User: The target is a bacterial CBS domain-containing protein.

Target sequence: MLVKDFMKTEFRTVAEAMPIPELAKLFITEKEEGYPVVNAHQEIVGFVTVRDLLQAFLPNYIRNISDFFDYSDNFGYLEIFYMRGRGNLFIVEDIMNYNVLAISGEASLTKALVIMFLNKINTLPVLRGPKILGIIRQRDIISVLFEGS

Starting binder: MELIATDEDGSQVWAEMSEDGKTVYAKYVDPDGEIDEFEVDAQEVLDSMPPYVPPPADEDDPDIYSLFNDEEEHLKYGMARYIRRRQRLRRAQ

Predicted structure:
């Protein structure tokens, strides 16, 4: 069973220059957990998630939940920028993960699952060279394993 | 100081890490050629970056891709991104 046979070929990409408020609307309305990020040539340059969006505005020095409660007022920084109408100064590139693992469509589903598990990620872009062909997610693999191949 | 990025509009980002690793010396050259030089805390840059994920450990695996196979290029990208964001935010003042 190969990744290309079970990957999703209908998926949204987002531009690296997309303003953060626009990305936020996509996450809210589409209920997706993440999107591949592409440049003007439709080549993958990163991957952006809801976690990336929220984490980028948390203080970087929070090391555990106790530290978080001590610094919760810093969360208002995001609100201040948004209230001033300056949220569009932040773009997807600013928060995306640019160190992306991806997989070939010719790889086995087992290899995809192992990579996701070892790297604690739930989605892999499927590439051929710089071109994104699809997305393979943990839920797509569960579907194959338990609902039939 | 090393040139670490050039954007399509011709703007440039130059950077150098201090010997003690605590400071990034930065230079931004906008498309009109105007120069802004400044220092940033190296830990703030590092904290803004995703973890470096090296290529698979033992063999060339043609099935697995990493967008950054070089830890140095990963760092340069992170520095350039931080510096560009800082300049964008400063100009909004």
């Amino acid at each position: 069973m190969l990744v290309k046979d079970f990957m999703k070929t209908e998926f949204r990409t987002v531009a690296e220059a997309m303003p953060i408020p626009e990305l936020a609307k996509l996450f809210i309305t589409e209920k997706e957990e993440g999107y591949p990020v592409v440049n003007a040539h439709q080549e993958i340059v990163g991957f952006v998630t809801v976690r990336d969006l929220l984490q980028a505005f948390l203080p970087n020095y929070i090391r555990n939940i106790s530290d978080f409660f001590d610094y919760s007022d810093n969360f208002g920084y995001l609100e201040i920028f948004y209230m001033r109408g300056r949220g569009n100064l932040f773009i997807v590139e600013d928060i995306m993960n640019y160190n992306v693992l991806a997989i070939s469509g010719e790889a086995s589903l087992t290899k995809a699952l192992v990579i996701m598990f070892l790297n604690k990620i739930n989605t892999l872009p499927v590439l051929r060279g710089p071109k994104i062909l699809g997305i393979i997610r943990q839920r797509d693999i569960i579907s194959v394993l338990f609902e039939g191949s | 100081m090393e040139l670490i990025a050039t954007d399509e509009d011709g703007s440039q980002v130059w950077a150098e890490m201090s010997e003690d690793g605590k400071t990034v010396y930065a230079k931004y050259v906008d498309p009109d050629g105007e120069i802004d030089e400044f220092e940033v805390d190296a830990q703030e840059v590092l904290d803004s970056m995703p973890p470096y994920v090296p290529p698979p450990a033992d063999e060339d695996d043609p099935d697995i891709y990493s967008l950054f196979n070089d830890e140095e290029e990963h760092l340069k990208y992170g520095m350039a991104r931080y510096i560009r964001r800082r300049q964008r935010l400063r100009r909004a003042q």

Expert: All structures and binding outcomes here are computed, not measured.

User: Do E8A and Y77W do anything to binding at all?

Expert: Not really; they are predicted to be neutral, so the starting design remains the reference. Binder loop position 8 has no steady contact either way. In helix 2, Trp77 loses tyrosine's hydrogen bond to target Glu93 but still rests against target Tyr98, suggesting that bond is dispensable.

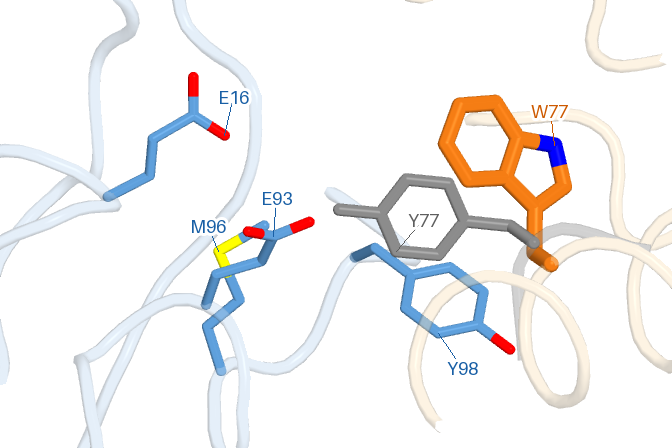
Y77W near target Glu93 and Tyr98, with the old side chain gray, the new one orange and target residues blue. Here and below, any dashes link polar atoms that lie close in one sampled model; the text counts only contacts that most of the models share.

User: Does R85N strengthen or weaken the complex?

Expert: Neither, in the prediction, and the reference stays. Like arginine, Asn85 in helix 2 lies against target Phe90 and Asp94, so a positive charge seems unnecessary here.

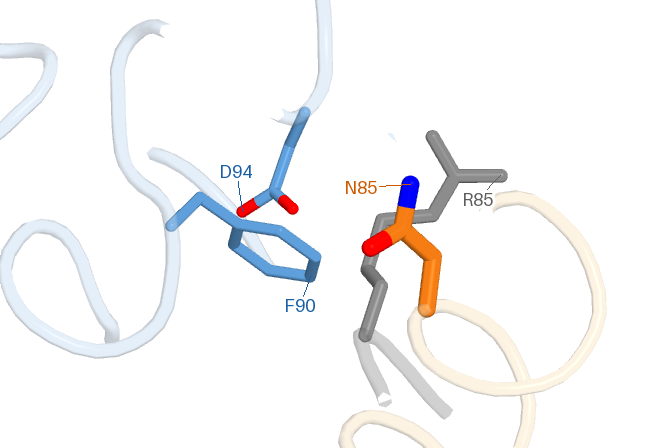
R85N beside target Phe90 and Asp94.

User: Do P51E and Y77I make this a weaker binder?

Expert: No, predicted binding is about the same, and neither is kept. Loop residue Glu51 only grazes target Asn99, losing proline's backbone hydrogen bond. Ile77 gives up target Glu93 but retains Tyr98, as tryptophan did.

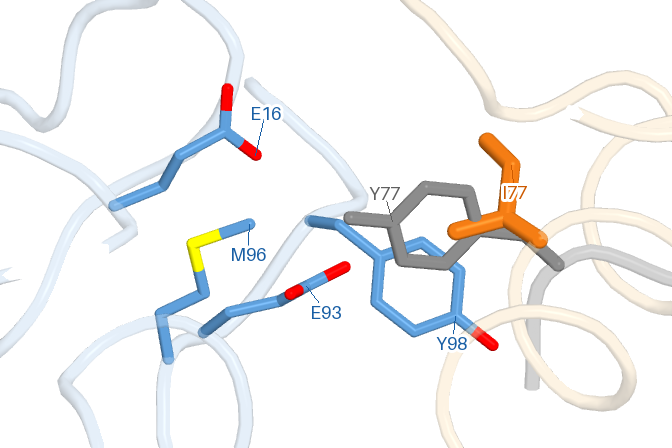
Y77I near target Glu93 and Tyr98.

User: Do L67F and H74K reduce the binder's hold?

Expert: Yes, the modelled hold is reduced, so both are dropped. Loop residue Phe67 reaches target Leu127 but loses Val45 and the backbone hydrogen bond to Val100. Lys74 in helix 2 loses histidine's packing and backbone hydrogen bond with target Tyr98, and binder Gly78 loses its bond there too. Either mutation could be responsible.

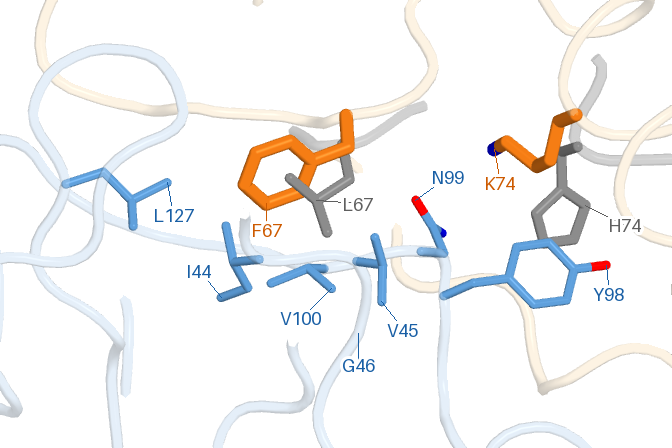
L67F and H74K among target Val45, Tyr98, Val100 and Leu127.

User: Do D47E and R84K affect binding at all?

Expert: Yes, they are predicted to strengthen it, and this design becomes the reference. In helix 1, the longer Glu47 hydrogen-bonds to target Asn60, which aspartate only brushed. Lys84 in helix 2 preserves the salt bridge to target Glu93, and binder Val53 gains a backbone hydrogen bond to Asn99. Neither mutation can be credited alone.

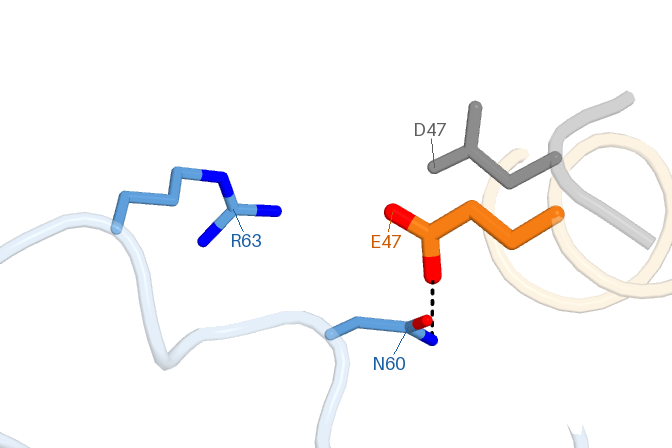
D47E near target Asn60 and Arg63.

User: Is the complex stronger or weaker with R85L?

Expert: Stronger, by prediction, making this the new reference. Leu85 keeps arginine's contacts with target Phe90 and Asp94, though not with the target's Tyr77. Since polar asparagine brought no gain, a nonpolar side chain probably suits the Phe90 ring better.

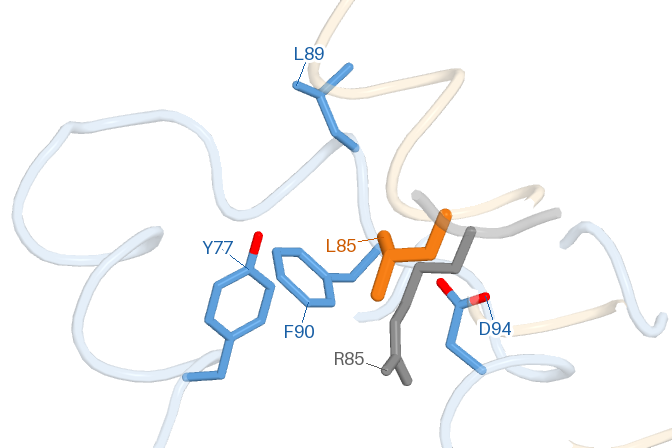
R85L with target Tyr77, Phe90 and Asp94.

User: Does P50W make it a weaker binder?

Expert: Yes, far weaker in the prediction, so it is discarded. Loop residue Pro50 nestles against target Asn97 and Tyr98; with tryptophan, no reliable bound arrangement emerges. The bulky ring may not fit, or the loop may need proline's rigidity.

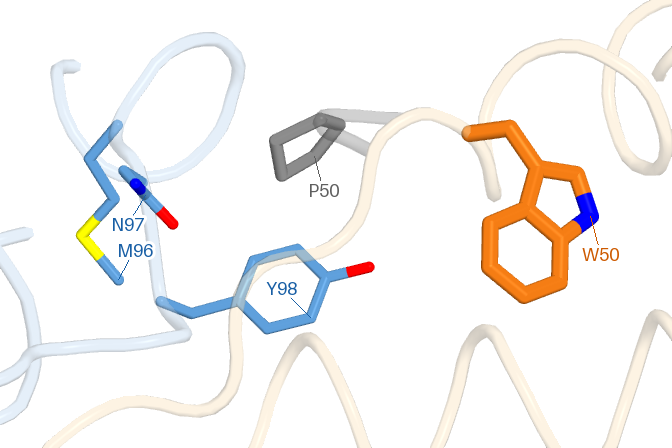
P50W overlaid on the reference pose, near target Asn97 and Tyr98.

User: Does R88V loosen the hold on the target?

Expert: Yes, the predicted hold is greatly reduced, and the reference stands. Arg88 in helix 2 forms a salt bridge with target Asp94, hydrogen-bonds to the backbone of target Leu89 and lies against Ile91. Short, uncharged valine cannot supply those polar interactions, which may be why its placement on the target is uncertain.

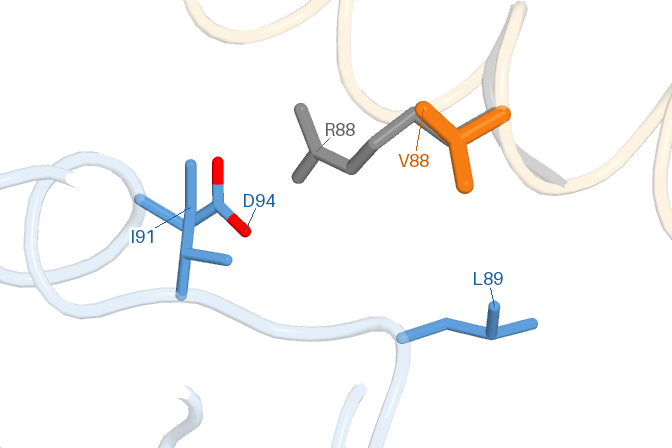
R88V overlaid on the reference pose, near target Leu89, Ile91 and Asp94.

User: Do M49W and L89V do anything to binding?

Expert: Yes, they sharply weaken predicted binding and are set aside. Loop residue Met49 skimmed target Tyr98, while tryptophan finds no steady partner. In helix 2, the smaller Val89 keeps target Phe81 but loses the target's own Leu89. The binder also shifts, and its Pro50 leaves Asn97 and Tyr98. Either mutation might drive that movement.

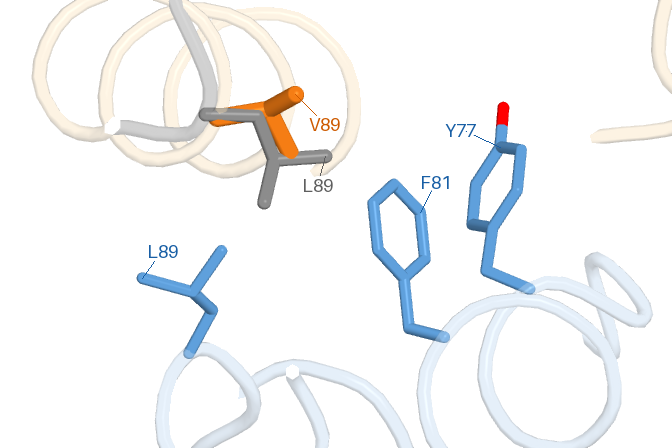
L89V near target Phe81 and Leu89.

User: Do F68V and Y77K strengthen or weaken the complex?

Expert: They strengthen it in the model, and both enter the reference. Loop residue Val68 touches target Tyr98 and Asn99, as phenylalanine did. Lys77 keeps Tyr98 but loses Glu93 and Met96. Lysine might suit the nearby acidic residues, but no salt bridge appears, and the contacts don't explain the gain.

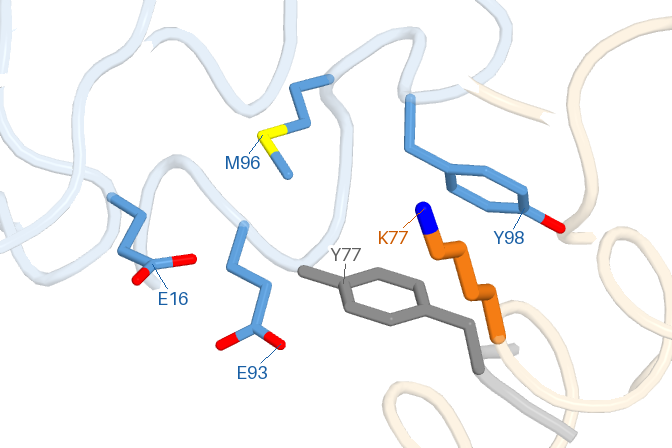
Y77K near target Glu16, Glu93, Met96 and Tyr98.

User: Is the binder weaker with Y82Q?

Expert: No, computed binding is essentially unchanged, as is the reference. Although position 82 belongs to helix 2, neither side chain steadily touches the target.

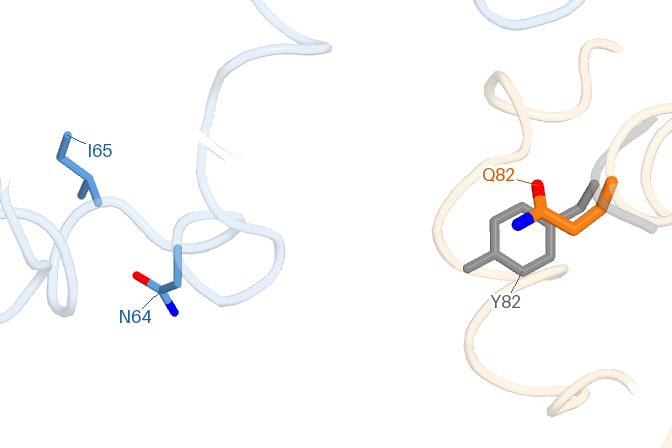
Y82Q with target Asn64 and Ile65.

User: Does E47K reduce the hold?

Expert: No, the predicted hold is about the same, and Glu47 stays. In this reference it only brushes target Asn60 and Arg63, while lysine grazes Tyr61. Tolerance of a charge reversal suggests that its earlier hydrogen bond matters little.

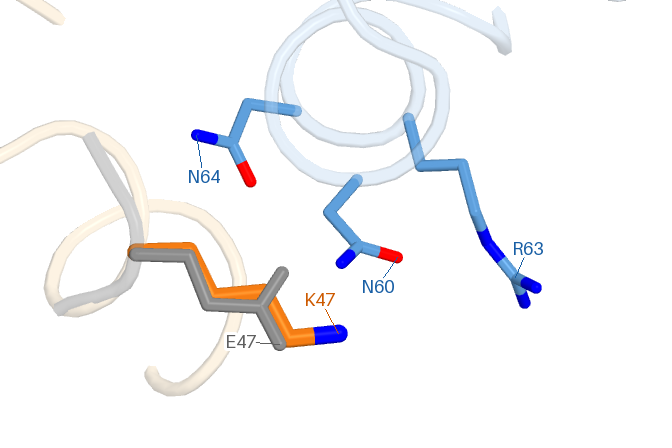
E47K near target Asn60, Arg63 and Asn64.

User: Do K77L and R88Y change binding at all?

Expert: Yes, predicted binding is much weaker, so neither is kept. Leu77 still meets target Tyr98. Tyr88 rests on target Leu89 but loses arginine's backbone hydrogen bond, Ile91 contact and Asp94 salt bridge. Given the R88V result, losing arginine is the likelier cause, though K77L may contribute.

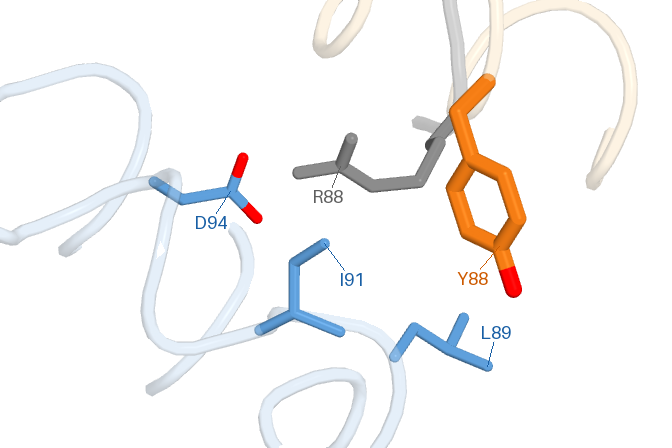
R88Y beside target Leu89, Ile91 and Asp94.

User: Do E8S and P50I leave the complex stronger or weaker?

Expert: Weaker, as modelled, and the reference holds. Ser8 settles against target Asn39, which glutamate only skimmed. Ile50 retains target Asn97 and Tyr98, but binder Pro51 loses its backbone hydrogen bond to Asn99, and binder Asp7 comes close to the like-charged target Glu93. Proline may help shape this loop, although the two mutations' effects are not separated.

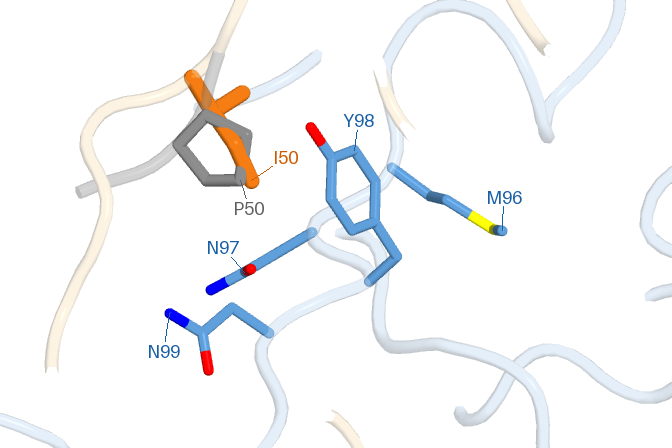
P50I near target Asn97, Tyr98 and Asn99.

User: Do Y65N and L67V make it a weaker binder?

Expert: Yes, weaker by prediction, so both are dropped. Their backbone hydrogen bonds to target Ala102 and Val100 survive. However, strand residue Asn65 loses tyrosine's packing on Ala102, Ile103 and Ser104, and Val67 no longer reaches Ile44. The smaller side chains probably cover this largely nonpolar surface less well.

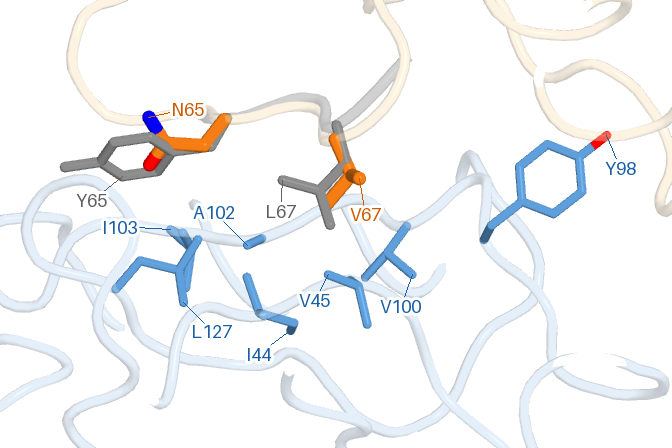
Y65N and L67V among target Ile44, Val100, Ala102 and Ile103.

User: Do H74Q and R81M lessen the hold?

Expert: Yes, the expected hold falls greatly, and the reference is retained. Gln74 keeps the backbone hydrogen bond to target Tyr98 and adds a hydrogen bond to Asn99. Met81 in helix 2 still packs against the target but cannot make arginine's hydrogen bonds to the backbone of Glu93 and Met96. That loss is the likelier cause, though it is not isolated.

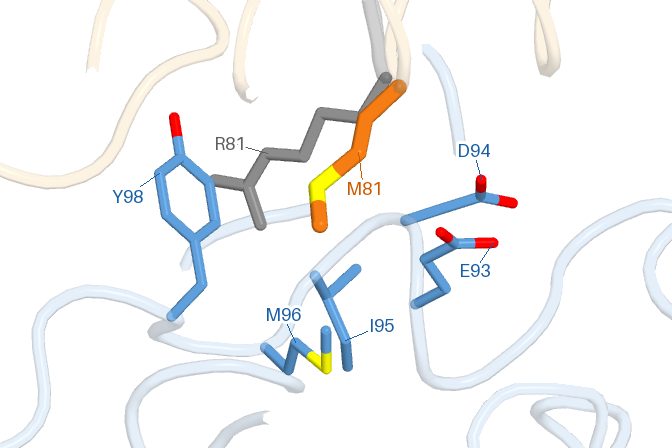
R81M among target Glu93, Asp94, Met96 and Tyr98.

User: Which design is best overall?

Expert: The one carrying D47E, F68V, Y77K, R84K and R85L. It is predicted to bind far better than the start, with a confidently modelled interface.

Its sequence is: MELIATDEDGSQVWAEMSEDGKTVYAKYVDPDGEIDEFEVDAQEVLESMPPYVPPPADEDDPDIYSLVNDEEEHLKKGMARYIKLRQRLRRAQ

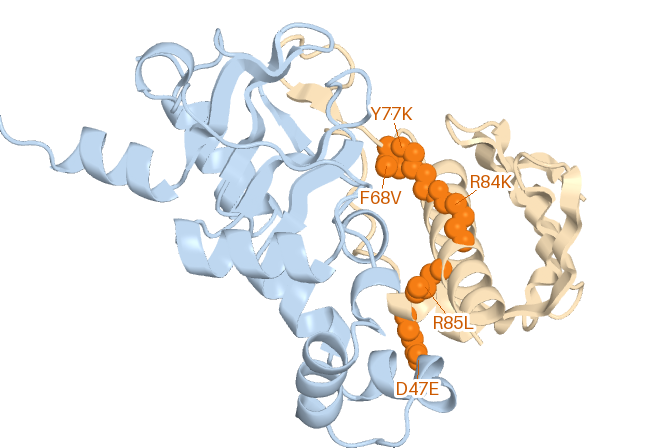
The final complex, with the target pale blue, the binder pale orange and side chains that differ from the start as orange spheres.

User: What does this target want from a binder?

Expert: The predictions favor arginines at binder positions 81 and 88, reaching the target's backbone around Leu89 to Met96, with Arg88 also pairing with Asp94. They favor leucine at 85 against target Phe90, and a positive residue at 84 for Glu93.

Binder Pro50, His74 and Gly78 gather around target Tyr98, while Tyr65 and Leu67 combine backbone hydrogen bonds with nonpolar packing along Val100 to Ser104. Binder Asp61 and Asp63 pair with target Lys111, though neither is varied.

Positions 47, 77 and 82 appear tolerant, with Lys77 and Val68 favored as a pair. The predictions argue against replacing Arg88 or putting tryptophan at 50. On the less certain evidence of paired mutations, they also disfavor replacing Arg81 or Leu67, or shrinking the binder's Tyr65 or Leu89.